# Reading the Arginine Face of a Host Attachment Protein

An arginine on a target helix is the most distinctive residue of this site. It carries a positive charge beside an exposed strand, where a greasy isoleucine sits between polar neighbors. A good binder has to satisfy both characters at once.

The target is a host attachment protein from Chloroflexota, and the sequence shown may be only one of its domains. The binder is a nanobody, a single antibody domain that reaches its target through three loops: CDR1, CDR2 and CDR3.

Target sequence: MTRNVGLWIDHKNAYLVWLGENRIQVIPSNLTPRVRTGATRIGGLYNQGLDSELGHNDRYQHQLREYYENVIQAIREAERIFVMGPGEAKHEFEKALQKHKDLRGRLLKLEPADKMTQRQLVARVRQFFTQELAA

Starting binder: QVQLQESGGGSVQAGGSLRLSCVASGSSSNFIFMDWYRQAPGKQRELVAGISNDGVAEYGDFVKGRFTISRDNAKNTVYLQMDSLKPEDTAVYYCAAFYIISVLSVEYYWGHGTQVTVSS

Predicted structure:
Amino acid sequence: MTRNVGLWIDHKNAYLVWLGENRIQVIPSNLTPRVRTGATRIGGLYNQGLDSELGHNDRYQHQLREYYENVIQAIREAERIFVMGPGEAKHEFEKALQKHKDLRGRLLKLEPADKMTQRQLVARVRQFFTQELAA
Amino acid sequence: QVQLQESGGGSVQAGGSLRLSCVASGSSSNFIFMDWYRQAPGKQRELVAGISNDGVAEYGDFVKGRFTISRDNAKNTVYLQMDSLKPEDTAVYYCAAFYIISVLSVEYYWGHGTQVTVSS
């Protein structure tokens, strides 16, 4: 049985549609919001150090790489992968996926797609894989 | 072999509340969507609310925040909490479940319905 997955991804969530398993799987990014490095008095004491923009940016990039790796591990069993998304996350995900040589040939299409309902997402994923069978 | 059984319907005064339940039984238990529809006499069946197996809900426009759908995947049960009921909510309410057999074939299972009557 060929395992097909459709994926819609942005920087907040990845939605995985597993048609053969009747399953939607949601993987949140859990990205830490950026922390402002501005001063607050005390009541207004300045708060620095742990809130440095450089340290926060390093944490953000680490969390983002972990997010993509988590998605890759979740789809590792898929033989055919369809990826959608509205912005840069789908491209960043593709780059992360390409580092996994065993998975490189499985990505069938990367497509721009604005946010949609889960019913619309399932319909689009079914449409895509139906067209692949006919091709 | 899949059977959907609704419960919780009945009569209530306008402004009242009811909670519907629907249990799915049979050999298949992993439905990607579970939904509530309603049909008043002489009208078309319309979606009231639906919920995916990851917990994302959708509502018909007429609901306007009065109803809440929820789902217990372990029990294959969907619930509809109906608050601030109006006489126009009077209808037979049907549970439905959506199952994907393959990319080309899908199945929609229906319950027998439960009557909800809202008196003014």

Residues are numbered straight along each chain, not by an antibody scheme. Every structure and outcome here is computed; no binding measurement stands behind any of them.

The arginine is R119 of the target. In the starting design, binder D35 in CDR1 forms a salt bridge with it, while binder F33 lies against target I24, Q118, R119 and V122. Binder I32 covers the strand at N22, R23 and I24. CDR3 extends along the helix toward target R126, T130 and L133. Each trial below changes one binder residue and is compared with the reference, the best design so far.

## Trial 1: D to G at position 54

Problem: Binder D54 sits in CDR2, with its acidic side chain against target I24. Glycine removes that side chain entirely. Is the D to G version a better binder than the reference?

Solution: Yes, it is predicted to be the better binder, by a large margin, and it becomes the reference. G54 makes only light contact with target I24 and V26. A likely reason is that a charged group gains little beside nonpolar side chains and pays a price for being buried there.

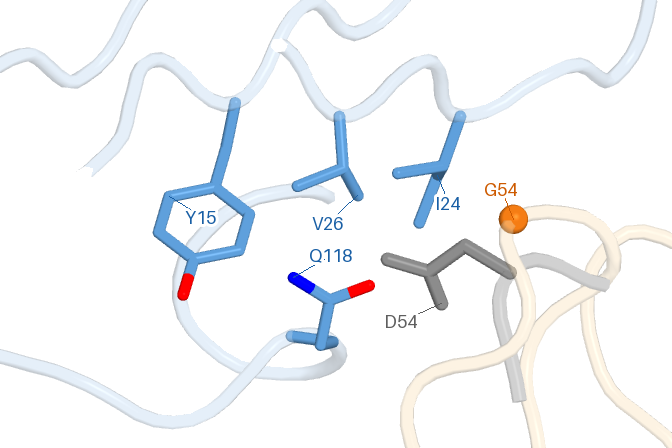
D to G at position 54, with the old side chain in gray, the new residue in orange and target residues Y15, I24, V26 and Q118 in blue. Dashes in these pictures mark polar contacts in a single prediction; a bond that most other predictions lack is treated as absent in the text.

## Trial 2: I to F at position 32

Problem: Binder I32, in CDR1, rests on target N22 and I24. Phenylalanine is also nonpolar, but larger and flat. Does the mutation strengthen, weaken or preserve binding to the target?

Solution: It weakens binding, by this estimate, and strongly; the reference stays. F32 actually touches more of the target: V17, L19, N22, R23, I24 and V122. Binder Y108, however, loses its hydrogen bond to target R119. The extra bulk may fit only at the expense of its surroundings, so more contact need not mean a better fit.

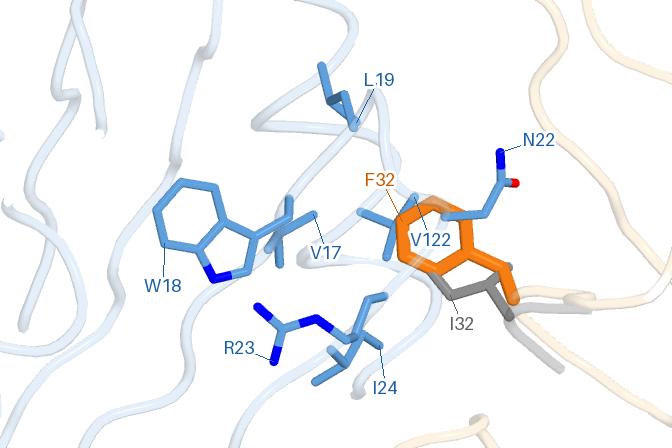
I to F at position 32, shown with target residues including N22, I24 and V122.

## Trial 3: S to A at position 52

Problem: Binder S52, in CDR2, hydrogen-bonds to target Q118. Alanine is similar in size but cannot make that bond with its side chain. What happens to the predicted affinity?

Solution: Predicted affinity rises, clearly though not dramatically, and A52 is carried forward. A52 now lies against target I24. Nearby, binder N53 touches R23 and pairs backbone to backbone with I24, while E58 reaches Q118. In exchange, N53 gives up its side-chain bond to the I24 backbone, and V56 leaves Q118. A small nonpolar side chain probably suits I24 better than a hydroxyl does.

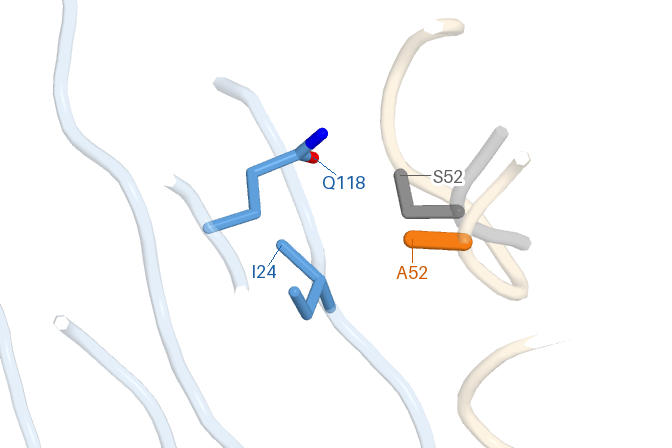
S to A at position 52, beside target residues I24 and Q118.

## Trial 4: S to F at position 29

Problem: Binder S29, in CDR1, has no lasting contact with the target. Phenylalanine offers a much larger aromatic surface. Is it true that this mutation would leave binding unaffected?

Solution: Yes, binding is predicted to be essentially unaffected, so the reference stays. F29 finds no lasting contact either. Binder E58 gains a salt bridge with target R119, yet no overall advantage appears. The simplest inference is that position 29 lies too far out for its side chain to matter much.

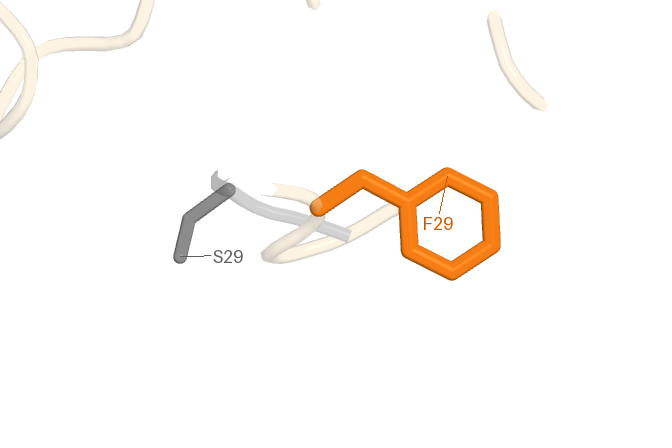
S to F at position 29, where no target residue is close enough to be drawn.

## Trial 5: I to R at position 32

Problem: In the reference, binder I32 lies against target N22, I24 and V122. Arginine replaces its compact nonpolar side chain with a long, positively charged one. Is the R version a better binder than the reference?

Solution: No, it is predicted to be a far poorer binder, and I32 is kept. The modelled complex is too uncertain to assign contacts to R32. Charge and length both seem ill suited to a spot bordered by I24 and V122.

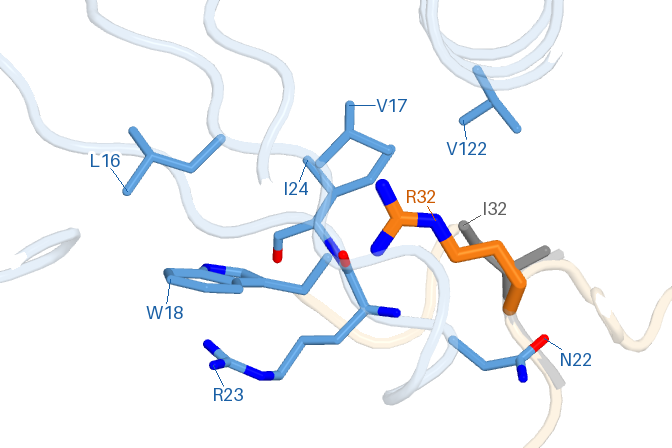
I to R at position 32, laid onto the earlier design's pose, near target residues N22, I24 and V122.

## Trial 6: G to E at position 55

Problem: Binder G55, in CDR2, lightly brushes target I24, V26 and Q118. Glutamate adds a flexible, negatively charged side chain. Would that strengthen, weaken or preserve binding?

Solution: It weakens binding, by this estimate, and the reference stays. E55 has no lasting contact of its own. Binder V56 gains contact with V26 and Q118, and I100 with R126, but these do not rescue the design. An acidic side chain probably has little to gain beside I24 and V26.

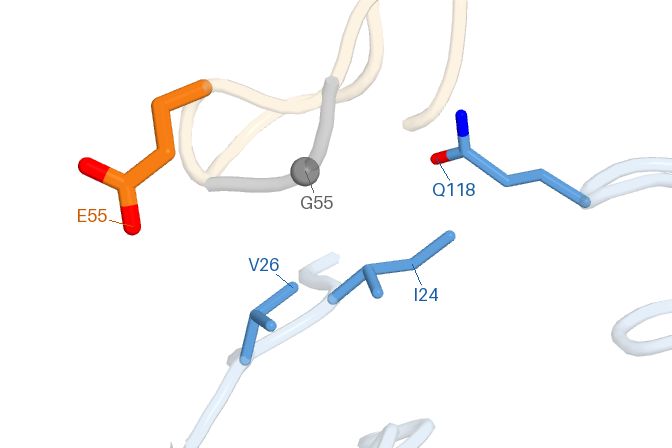
G to E at position 55, near target residues I24, V26 and Q118.

## Trial 7: G to D at position 54

Problem: This mutation restores the original aspartate, now with A52 beside it. The reference's G54 only grazes target I24, Q25 and V26. How does predicted affinity change?

Solution: Predicted affinity falls, and by a large amount; G54 stays. D54 touches I24 and V26 and hydrogen-bonds to Q118, while binder V56 also reaches Q118 and E58 forms a salt bridge with R119. But A52 loses I24, and N53 loses both R23 and its backbone pairing with I24. As before, an acid beside nonpolar residues looks costly, even when it finds a polar partner.

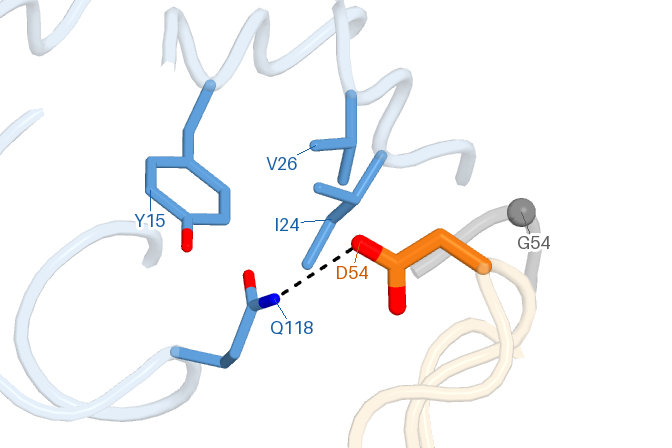
G to D at position 54, with target residues Y15, I24, V26 and Q118.

## Trial 8: D to S at position 35

Problem: Binder D35, in CDR1, holds the salt bridge with target R119. Serine is smaller and polar, but uncharged. Is it true that binding would be unaffected?

Solution: No, binding is predicted to drop sharply, and D35 is retained. No dependable placement emerges for S35, so its contacts cannot be read. The loss fits the chemistry: serine cannot supply the negative charge that answers R119.

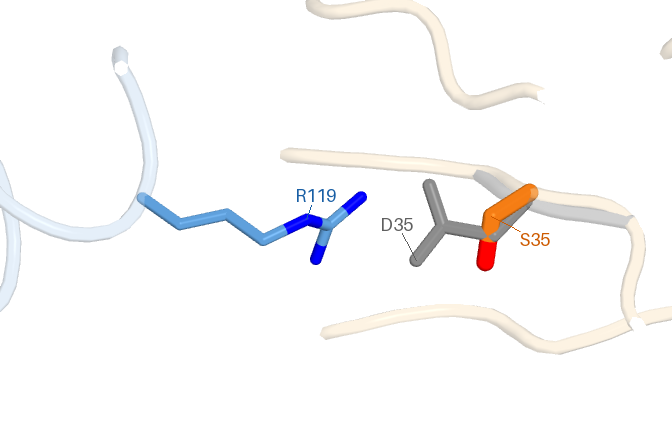
D to S at position 35, laid onto the earlier design's pose, facing target residue R119.

## Trial 9: V to G at position 56

Problem: Binder V56, in CDR2, hydrogen-bonds to target Q118 through its own backbone. Glycine keeps a backbone but has no side chain. Is the G version a better binder than the reference?

Solution: No, it is predicted to be the poorer binder, and V56 stays. G56 merely grazes Q118, without the hydrogen bond. Binder N53 trades its backbone pairing with I24 for a side-chain bond to the I24 backbone. Glycine's greater flexibility may make this stretch of loop harder to hold in place.

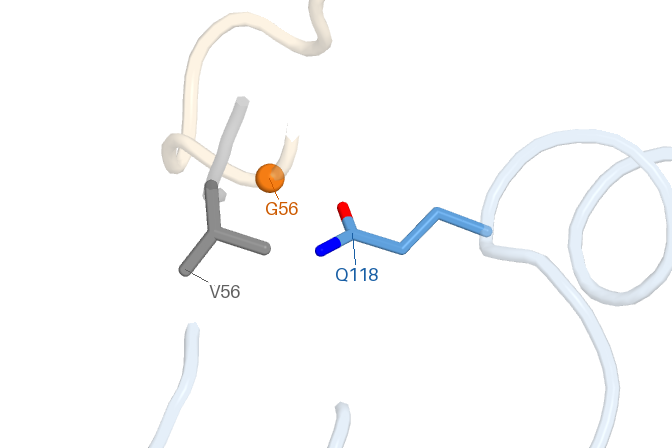
V to G at position 56, next to target residue Q118.

## Trial 10: I to N at position 100

Problem: Binder I100, in CDR3, makes a backbone hydrogen bond to target N22. Asparagine could in principle do the same, but its side chain is polar. Does the mutation strengthen, weaken or preserve binding?

Solution: It weakens binding, by this estimate, and severely; I100 remains. The predicted pose is too unsure to give N100 any contacts. Since either residue has a backbone to offer, the switch from a nonpolar to a polar side chain is the likelier cause.

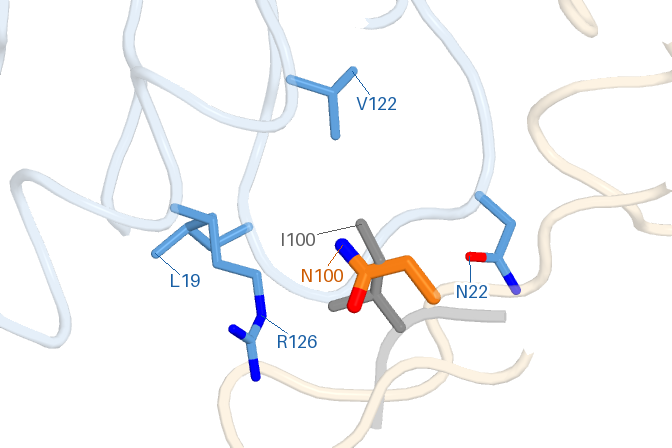
I to N at position 100, near target residues L19, N22, V122 and R126.

## Trial 11: I to H at position 32

Problem: Binder I32 still covers target N22, I24 and V122. Histidine brings a polar ring to the same place. What becomes of predicted affinity?

Solution: Predicted affinity falls, again by a large amount, and the reference is unchanged. H32 cannot be placed with confidence. A polar ring seems a poor substitute for a compact nonpolar side chain next to I24 and V122.

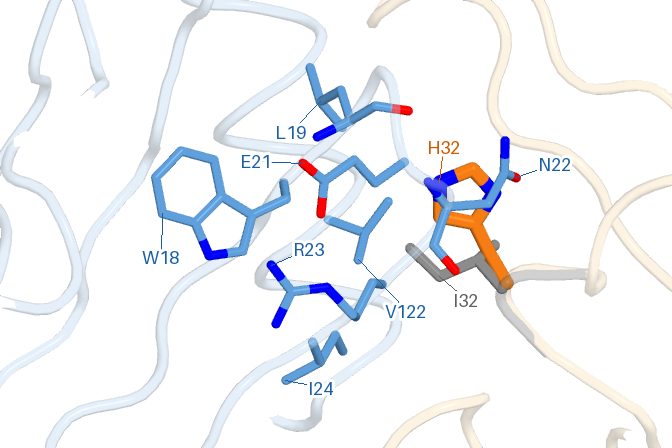
I to H at position 32, laid onto the earlier design's pose, around target residues N22, I24 and V122.

## Trial 12: V to D at position 106

Problem: Binder V106, in CDR3, lies against target R126. Aspartate is close in size but negatively charged. Is it true that binding would be unaffected?

Solution: No, binding is predicted to rise, by a clear margin, and D106 joins the reference. It keeps the contact with R126 and adds a salt bridge. Elsewhere, binder E58 pairs with R119, V56 touches Q118 and N53 bonds to the I24 backbone through its side chain; A52 loses I24, and N53 loses R23 and its backbone pairing. The most direct explanation is opposite charges meeting at R126.

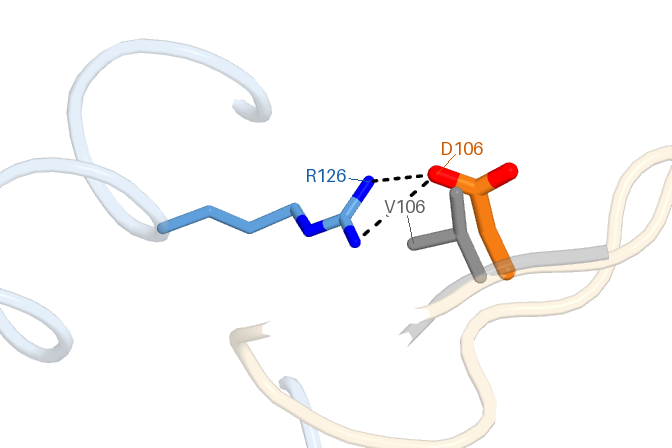
V to D at position 106, facing target residue R126.

## Trial 13: F to N at position 31

Problem: Binder F31, in CDR1, makes slight contact with target N22. Asparagine is smaller and polar, like N22 itself. Is the N version a better binder than the reference?

Solution: No, it is predicted to be the poorer binder, so F31 stays. N31 touches N22 just as lightly. Binder A52 and N53 regain contacts with the strand, but I32 loses I24, V56 loses Q118 and N53 loses its side-chain bond to the I24 backbone. These mixed changes do not clearly explain the result.

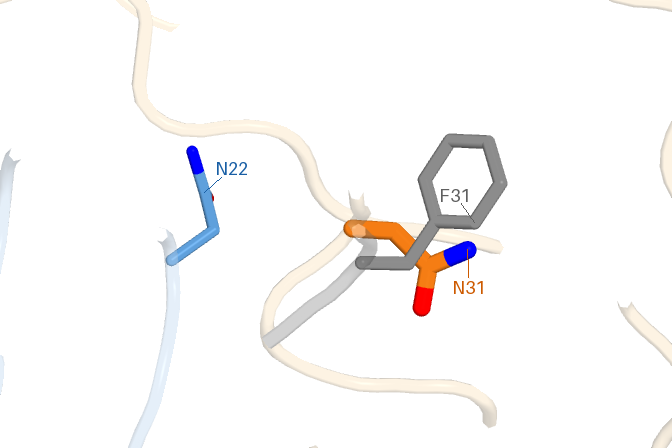
F to N at position 31, beside target residue N22.

## Trial 14: F to N at position 33

Problem: Binder F33, in CDR1, spreads over target I24, Q118, R119 and V122. Asparagine is smaller and polar. Would it strengthen, weaken or preserve binding?

Solution: It weakens binding, by this estimate, and heavily; F33 is kept. The model gives no trustworthy position for N33. Losing a broad aromatic surface between I24 and V122 is the probable reason.

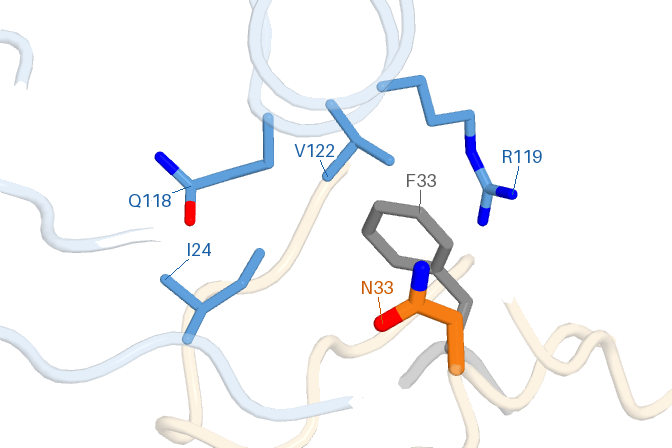
F to N at position 33, laid onto the earlier design's pose, with target residues I24, Q118, R119 and V122.

## Trial 15: F to Y at position 98

Problem: Binder F98, in CDR3, sits at the edge of contact with target N22 and R126. Tyrosine keeps the ring and adds a hydroxyl. How does predicted affinity respond?

Solution: Predicted affinity holds steady, and the reference stays. Y98 gains a hydrogen bond to R126, but binder S102 loses its backbone bond to the same arginine, and E58 loses its salt bridge with R119. Around the strand and Q118, CDR2 contacts also shift. The new bond may simply be offset by these losses.

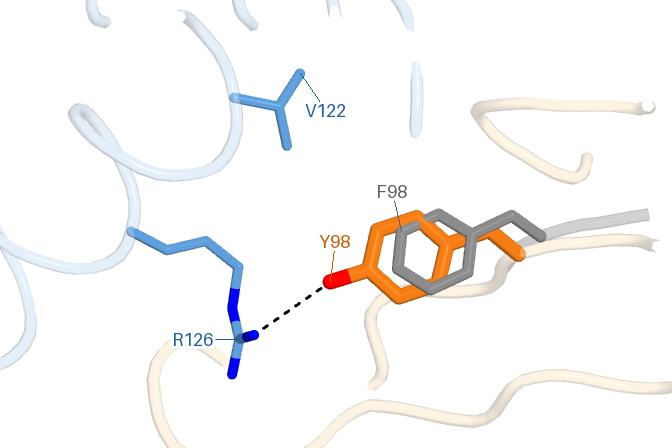
F to Y at position 98, near target residues V122 and R126.

## Trial 16: A to Q at position 52

Problem: Binder A52 now touches target I24 and Q118 only lightly. Glutamine is longer and polar. Is it true that binding would be unaffected?

Solution: No, binding is predicted to drop, and by a lot; A52 remains. Q52 does lie against I24, and binder E58 gains contact with T117 and a side-chain bond to the Q118 backbone. Binder S105 loses its backbone bond to R126. A long polar side chain is probably a poor match for I24, where the smaller, nonpolar alanine fares better.

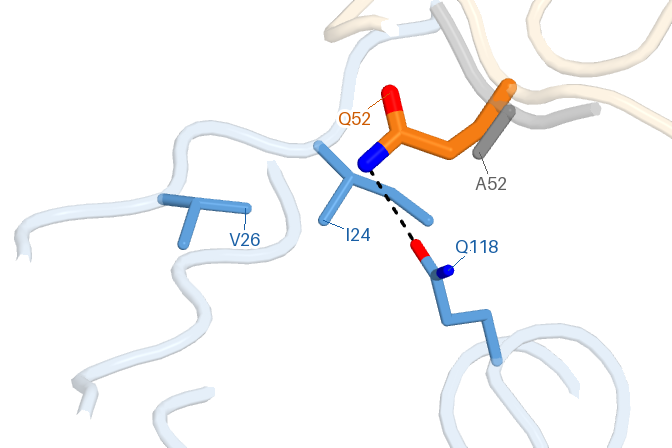
A to Q at position 52, near target residues I24, V26 and Q118.

## Trial 17: D to F at position 35

Problem: Binder D35 still forms its salt bridge with target R119. Phenylalanine exchanges the charge for a large aromatic ring. Is the F version a better binder than the reference?

Solution: No, it is predicted to be a much poorer binder, and D35 stays. F35 has no reliable modelled position. An aromatic ring cannot replace the salt bridge, and its size may add to the trouble.

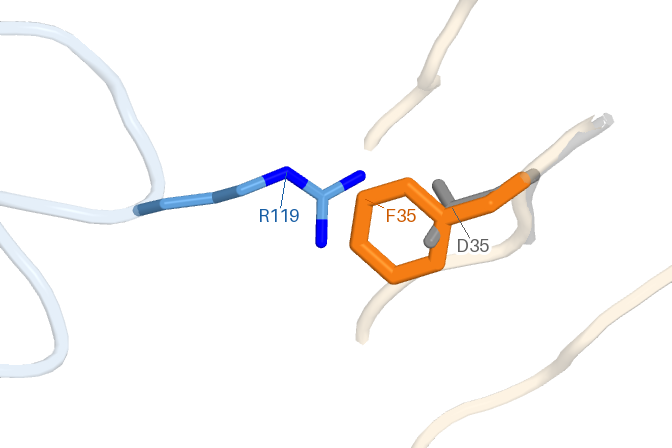
D to F at position 35, laid onto the earlier design's pose, facing target residue R119.

## Trial 18: V to I at position 103

Problem: Binder V103, in CDR3, makes a backbone hydrogen bond to target R126 and lies against L133. Isoleucine is slightly larger and equally nonpolar. Does it strengthen, weaken or preserve binding?

Solution: It preserves binding, by this estimate, and V103 remains. I103 keeps both contacts and also reaches T130. So small a change in a nonpolar side chain plausibly alters little.

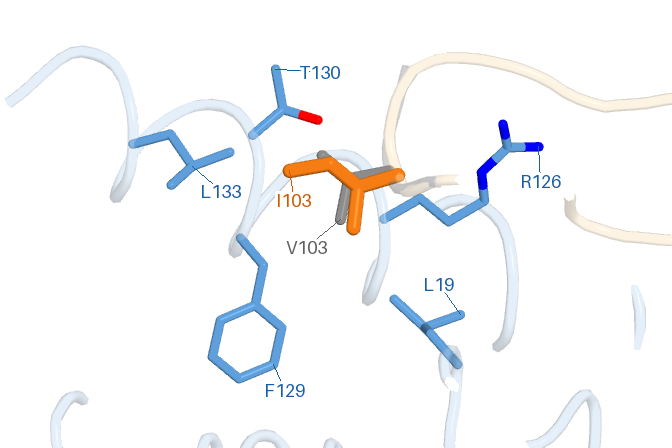
V to I at position 103, with target residues including R126, T130 and L133.

## The best design

The best design carries three mutations: D to G at position 54, S to A at position 52 and V to D at position 106. It is predicted to bind far better than the starting design, though whether it binds at all remains untested.

Final binder: QVQLQESGGGSVQAGGSLRLSCVASGSSSNFIFMDWYRQAPGKQRELVAGIANGGVAEYGDFVKGRFTISRDNAKNTVYLQMDSLKPEDTAVYYCAAFYIISVLSDEYYWGHGTQVTVSS

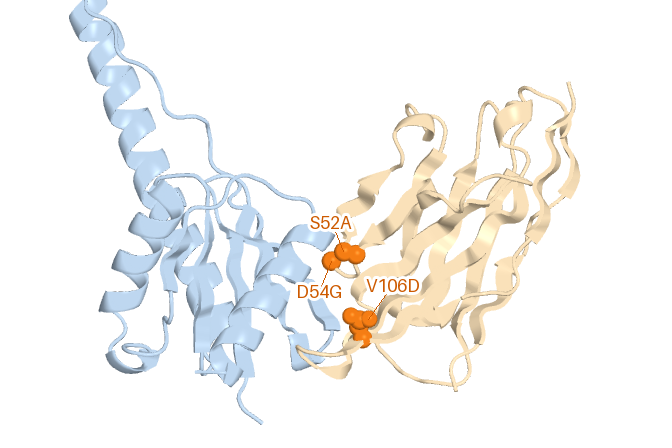
The whole final complex, with the target in pale blue, the binder in pale orange and the side chains that differ from the start as orange spheres.

## What this target wants from a binder

The predictions favor matching charge at the target's two arginines. R119 wants an acid at binder position 35: both an uncharged polar residue and an aromatic one cost a great deal there. R126 appears to welcome an acid at position 106, although other contacts shifted in that trial too. A salt bridge from binder E58 to R119 is less informative, since it also appears in designs that gain nothing.

Around target I24 and V122, the predictions favor nonpolar side chains of the right size. Position 32 prefers isoleucine to anything larger, charged or polar that was tried, and position 33 favors phenylalanine over asparagine. Position 100 likewise favors isoleucine over asparagine.

CDR2 should stay slim where it meets the strand. Alanine at position 52 outranks both serine and glutamine, and glycine at position 54 beats aspartate in two different backgrounds. Glycine at position 55 is preferred to glutamate, while position 56 does better with valine than with glycine. Acids are best kept for the arginines, away from I24 and V26.

Some positions are more forgiving: 29, 98 and 103 each accept the one change tried. Binder N30, N53 and Y99 also touch the strand or the residues beside it, but they were never varied, so their importance is still an open question. The broader lesson is that a new contact is not automatically a gain: several variants here add contacts and are still predicted to bind worse.